A methionine on a beta strand, with a leucine and an isoleucine for company, gives the ubiquitin-like domain of mouse RAD23B (UV excision repair protein RAD23 homolog B) a greasy patch bordered by lysines. That patch is the target for the nanobody here. Every structure and every change in binding comes from computer prediction, with nothing measured at the bench.

Target: MQVTLKTLQQQTFKIDIDPEETVKALKEKIESEKGKDAFPVAGQKLIYAGKILSDDTALKEYKIDEKNFVVVMVTKPKA

Starting nanobody: QVQLQESGGGLVQAGGSLRLSCAASERGIHFYYMGWYRQAPGKEREFVATIDDGGGPDYADSVKGRFTISRDNAKNTVYLQMNSLKPEDTAVYYCAAYSIRHDRLYEYWGQGTQVTVSS

In silico complex, binder last:
């Protein structure tokens, strides 16, 4: 499936991932494609339909519509 | 229940400065992010700046080097120092804050404060 991510800073990007994989696997792929400095796995929070996605849950359980955004928030000090 | 209130807007000449403030009505709520967005007449609301709970800022390219975001976590207040203002910065500036409770994201918005930059 292709997941469209959106940041609070209004940036968008797309990640291809198997819906059988976990939310944590999606976070790892985001870090790999966008960089550890901007998107460290430990600081990522993914939100769909207002709900924060749990690391160990398979993506398919959230029934993500590819036309909708998954919001990604990152919390960490930057300097 | 939670309300955000902006202040500090006004009329200023190009090259001037303004400092916006936005305070949350309740101090017991943890905001993972606070930020500023703006909307000029006839345009969509656009991102200006955000700051996370560790003080990490992010800026739109159009304001980098001119605007500085900061926050006071004890007061649940976010600030935007706007320097070297341009007529293109004219907009209603909205404060936003984001909290997480019971696996849900809660999004709060202020009513907006007008900033007008004359040429």
């Amino acid at each position: 499936m292709q997941v469209t991510l959106k940041t609070l800073q209004q940036q968008t990007f797309k990640i291809d991932i198997d819906p059988e994989e976990t939310v944590k696997a999606l976070k790892e792929k985001i870090e790999s494609e966008k960089g550890k400095d901007a998107f460290p796995v430990a600081g990522q929070k993914l939100i769909y339909a207002g709900k924060i996605l749990s690391d160990d849950t398979a993506l398919k359980e959230y029934k993500i519509d590819e036309k909708n955004f998954v919001v990604v928030m990152v919390t960490k000090p930057k300097a | 229940q939670v309300q955000l209130q902006e202040s500090g807007g006004g009329l200023v000449q190009a090259g001037g400065s303004l400092r916006l403030s936005c305070a949350a009505s309740e101090r017991g709520i943890h905001f993972y992010y606070m930020g500023w967005y703006r909307q000029a007449p006839g345009k969509e609301r656009e991102f200006v700046a955000t700051i996370d709970d560790g003080g990490g800022p992010d800026y739109a390219d159009s304001v980098k080097g001119r605007f500085t975001i900061s926050r006071d976590n004890a007061k649940n207040t976010v600030y935007l120092q706007m320097n070297s203002l341009k007529p293109e910065d004219t907009a209603v500036y909205y404060c936003a804050a984001y909290s997480i409770r019971h696996d849900r994201l809660y999004e709060y918005w202020g009513q907006g404060t007008q900033v007008t930059v004359s040429s």

Residues are numbered sequentially along each chain, without an antibody scheme. At the start, the nanobody's Y32, Y33 and L105 surround that methionine, M73, while its Y33 and Y98 cover target L8. Its framework meets target L8, Q9 and Q10. All mutations are in the nanobody, and each design is compared with its parent, the best design so far.

The first design pairs G54→Y in CDR2 with R104→Y in CDR3. G54 has no stable contact, while R104 lies against target G50 and hydrogen-bonds to the backbone of A49. Computed binding goes up, and this becomes the parent. Y104 gives up the hydrogen bond but covers target G50 and K51, and Y54 grazes target K78. A flat ring may suit the backbone that glycine leaves exposed, though either mutation could be responsible.

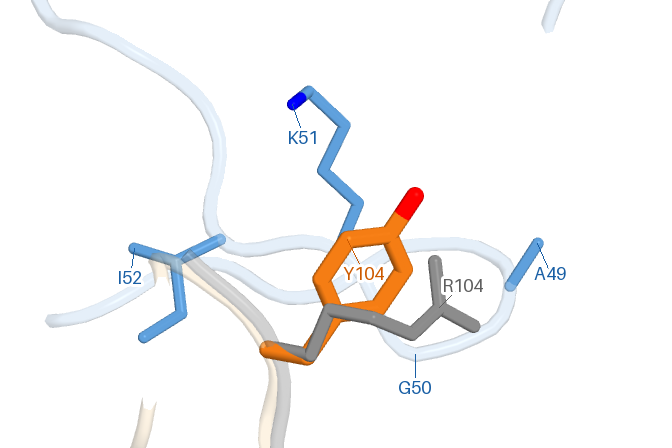
R104→Y, with the old side chain gray, the new one orange, and target A49, G50, K51 and I52 blue. The close-ups each come from a single predicted structure, whose polar contacts are dashed; the discussion ignores those that don't recur across predictions.

Next come H30→K and F31→H, at CDR1 positions with no lasting hold on the target. Computed binding goes down. The new residues make no stable contact either, and target M73 loses the nanobody's I100 while gaining its Y98. The contacts offer no clear explanation.

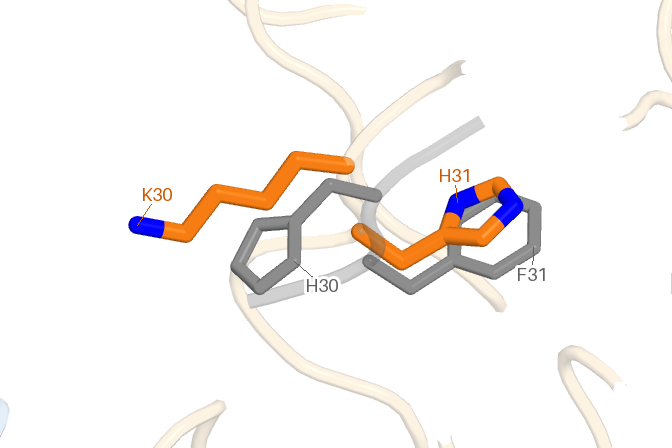
H30→K and F31→H, with no target residue near enough to draw.

Another design combines Y32→P, Y54→D, D58→E and Y104→R. In the parent, these positions touch target M73, K78 (faintly), Q9, and G50 with K51, respectively. The result is a drop in computed binding. P32 meets target T75 instead of M73, D54 brushes K76, E58 stays on Q9, and R104 only skims G50 and I52. Lost aromatic packing is a plausible cause.

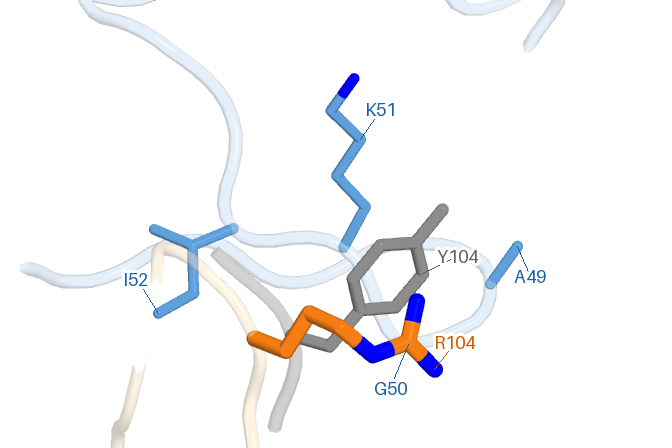
Y104→R beside target A49, G50, K51 and I52.

L105→Y changes a CDR3 leucine that rests on target I47 and M73 and forms a backbone hydrogen bond with G50. Computed binding holds about level, so the parent stays. The tyrosine keeps I47 and the bond but loses M73, while the nanobody's D52 gains a salt bridge to target K76. Gains and losses may cancel.

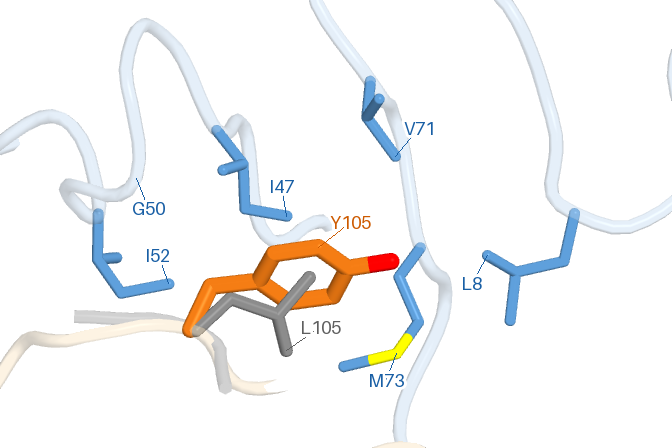
L105→Y among target L8, I47, G50, I52, V71 and M73.

Y54→G, on its own, removes the ring that grazes target K78. Computed binding probably goes down. G54 just reaches target K76, and the nanobody's D58 leaves target Q9, although its D52 and D53 form salt bridges with target K76 and K78. The tyrosine seems to matter more than its light contact suggests.

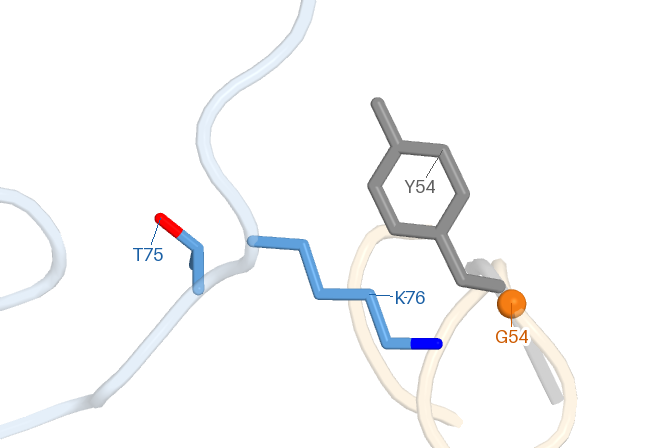
Y54→G near target T75 and K76.

D58→Y replaces a CDR2 aspartate that sits against target Q9. The likely outcome is lower computed binding. Y58 keeps Q9 and adds both packing and a hydrogen bond with target K76, so its contacts don't explain a loss. Perhaps the negative charge is useful near this lysine-rich stretch.

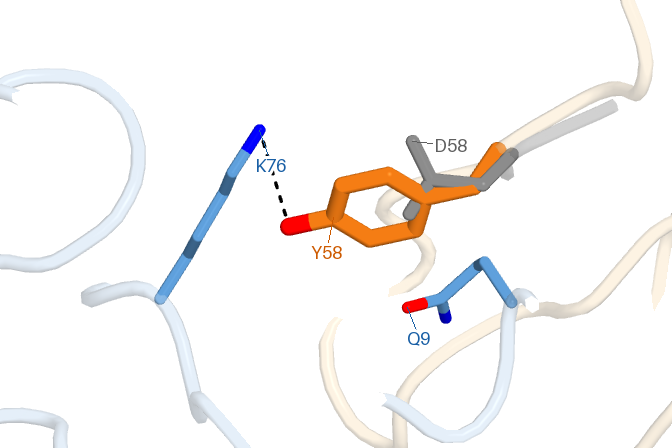
D58→Y with target Q9 and K76.

Y32→W, T50→L, Y104→H and L105→Q arrive together. Y32 touches target M73, T50 hydrogen-bonds to Q9, Y104 covers G50 and K51, and L105 rests on I47 and M73. Computed binding falls. W32 shifts to target K45 and T75, L50 trades its hydrogen bond for packing against L8 and Q9, and H104 keeps only G50. Q105 retains the leucine's contacts but puts a polar amide on a greasy surface, and the framework loses its backbone hydrogen bonds to target Q10. Any of these could contribute.

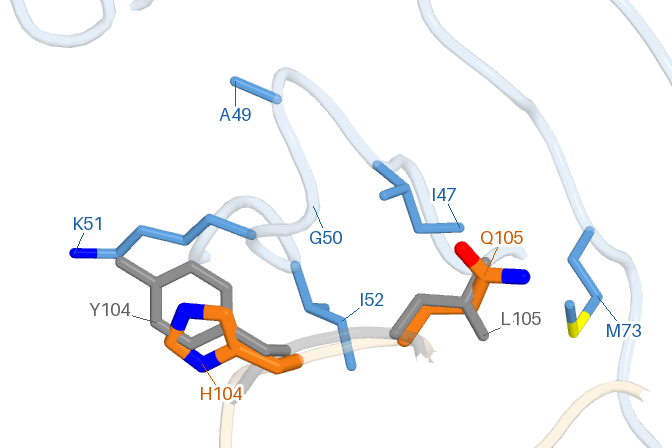
L105→Q and Y104→H with target I47, A49 through I52, and M73.

The next set is Y33→L, Y98→V, Y104→S and L105→M. Y33 touches target L8, M73 and V74, hydrogen-bonding to the V74 backbone. Y98 also meets target L8, Y104 covers G50 and K51, and L105 sits on I47 and M73. Computed binding goes down sharply. The nanobody can no longer be placed reliably, so its new contacts are unknown. Stripping three aromatic rings at once may remove too much of the binding surface.

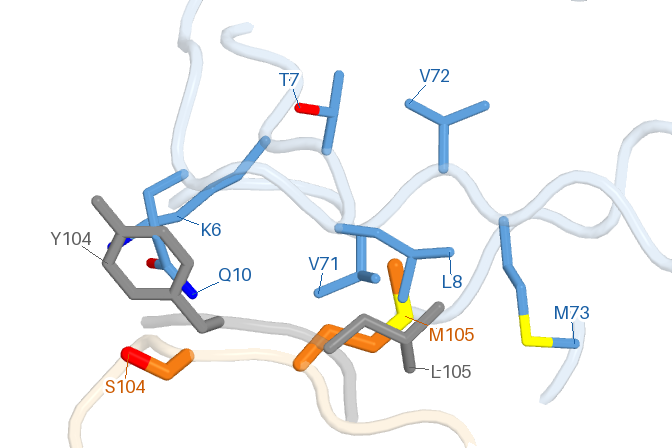
L105→M and Y104→S, with the parent overlaid on the new pose, near target residues including L8, V71 and M73.

L105→M is then tried alone, at the same spot over target I47 and M73. Computed binding rises, making this the new parent. M105 keeps both contacts and the backbone bond to target G50, and nearby D103 in CDR3 gains a salt bridge to target K51. Flexible but still hydrophobic, methionine may let the loop settle more comfortably.

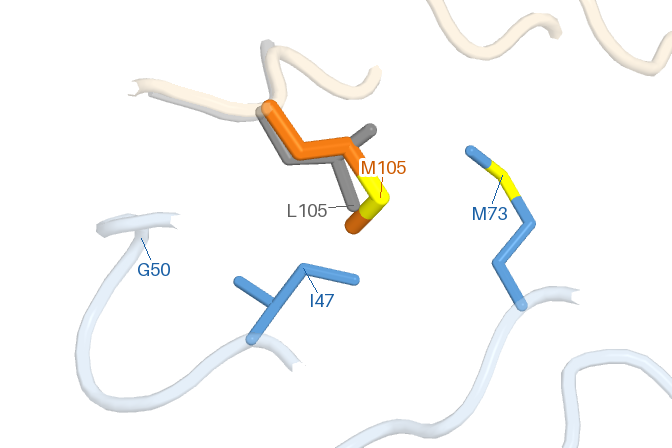
L105→M against target I47, G50 and M73.

H30→K, D53→E, M105→L and Y106→H follow. Of the old residues, only M105 has stable contacts, with target I47, M73 and G50. Computed binding is essentially unchanged, and the parent is kept. L105 holds the same partners, E53 brushes target T75, and the salt bridge to target K51 disappears. Since methionine beats leucine in isolation, the other mutations may together compensate.

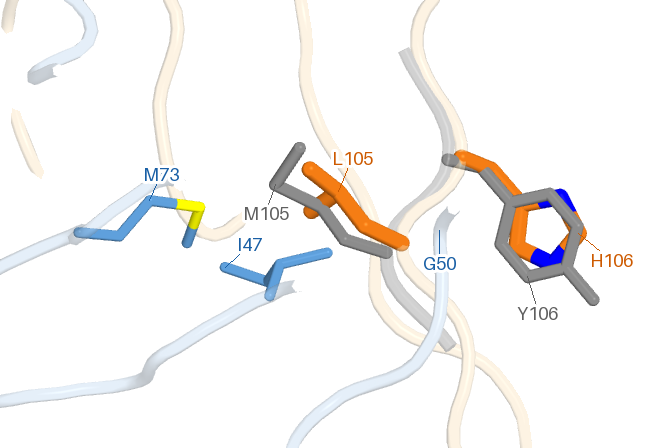
M105→L and Y106→H with target I47, G50 and M73.

Another combination is G28→S, F31→H, Y54→G and M105→L. G28 and F31 have no regular partners, Y54 leans on target K76 in this parent, and M105 covers I47 and M73. There is a large fall in computed binding. G54 only grazes target K78, L105 loses M73, and both the salt bridge to target K51 and the bond from Y33 to target V74 vanish. S28 and H31 add no stable contact. The losses span all three CDRs, which suggests a general loosening.

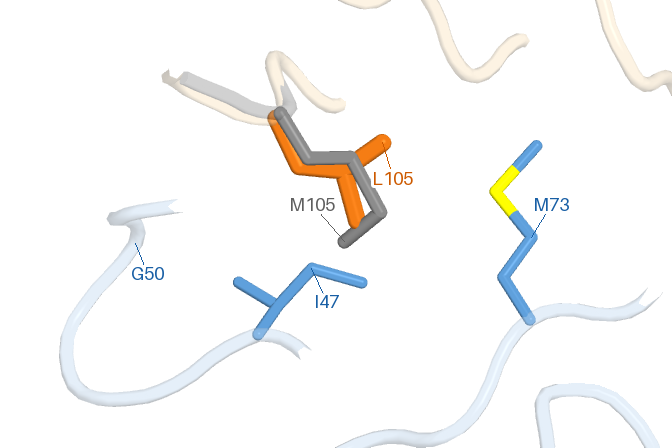
M105→L beside target I47, G50 and M73.

D53→E, M105→L and Y106→H return, now with E107→S. Again, only M105, over target I47 and M73, has a steady place in the interface. Computed binding goes up slightly, and all four mutations pass into the new parent. E53 lightly touches target T75 and K76, L105 keeps the methionine's contacts, and the salt bridge to target K51 is lost. Neither H106 nor S107 engages the target, so the contacts leave this small gain unexplained.

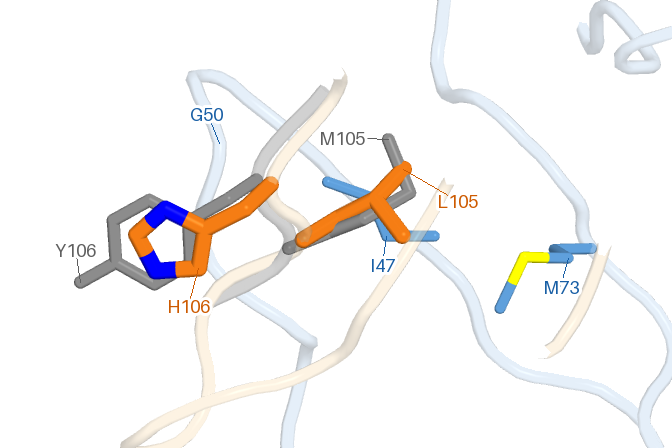
M105→L and Y106→H near target I47, G50 and M73.

D52→Q and Y104→Q alter an aspartate that just reaches target K76 and the ring lying over target G50 and K51. Computed binding drops steeply. Q52 makes only glancing contact with target V74 through K76, Q104 merely skims G50 and I52, and the nanobody's Y54 comes off K76. Losing the ring, the charge or both could account for it.

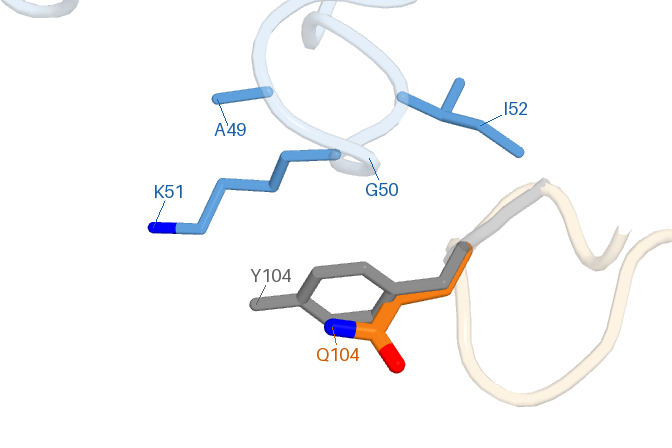
Y104→Q beside target A49, G50, K51 and I52.

In CDR1, G28→S changes a residue with no stable contact, and Y32→A trims a ring resting on target M73 and T75. Computed binding slips a little. S28 stays uninvolved and A32 hardly reaches either partner, but the nanobody's Y33 picks up target V74 and T75, which may cushion the loss.

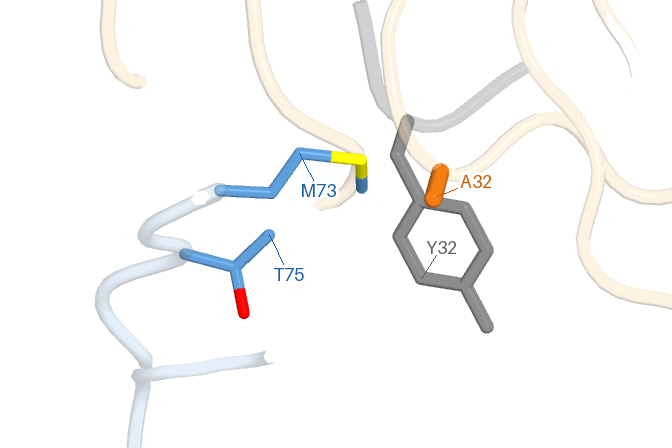
Y32→A with target M73 and T75.

Y33→F takes the hydroxyl from a tyrosine that touches target L8 and M73 and hydrogen-bonds to the V74 backbone. Computed binding barely moves, and the parent stands. F33 loses the bond but lies against target L8, M73, V74 and T75, suggesting that the ring does most of the work.

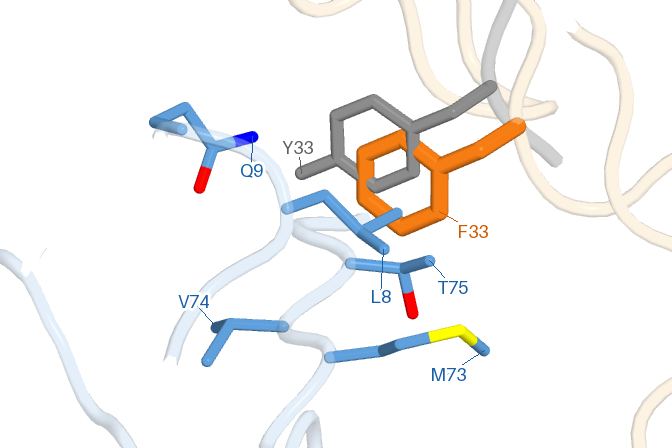
Y33→F among target L8, Q9, M73, V74 and T75.

The best design overall carries D53→E, G54→Y, R104→Y, Y106→H and E107→S. Its computed binding is far above the start's, and its interface is predicted with moderate confidence.

Final nanobody: QVQLQESGGGLVQAGGSLRLSCAASERGIHFYYMGWYRQAPGKEREFVATIDEYGGPDYADSVKGRFTISRDNAKNTVYLQMNSLKPEDTAVYYCAAYSIRHDYLHSYWGQGTQVTVSS

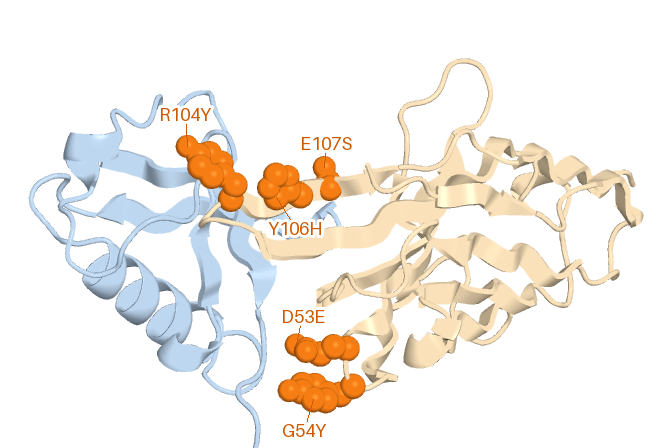
The final complex, with the target pale blue, the nanobody pale orange and side chains that differ from the start as orange spheres.

For this target, the predictions favor hydrophobic cover over its L8, I47 and M73, supplied by nanobody positions 32, 33, 98, 100 and 105. Position 33 accepts tyrosine or phenylalanine, while the ring at 32 seems less critical. At 105, methionine beats leucine in a direct comparison, though the best design has leucine and tyrosine is tolerated. Backbone hydrogen bonds fasten CDR3 to target G50 and I52, and the framework and T50 hold target L8 through Q10.

At the rim, the predictions favor tyrosine at 104, over target G50 and K51, and probably tyrosine at 54, beside target K76, and aspartate at 58. Every design that replaces Y104 loses computed binding, although it never changes alone. Combinations that strip several rings or put small or polar residues on the packing sites are best avoided, as perhaps is F31→H. An extra salt bridge or hydrogen bond to the target's lysines is no guarantee of better predicted binding.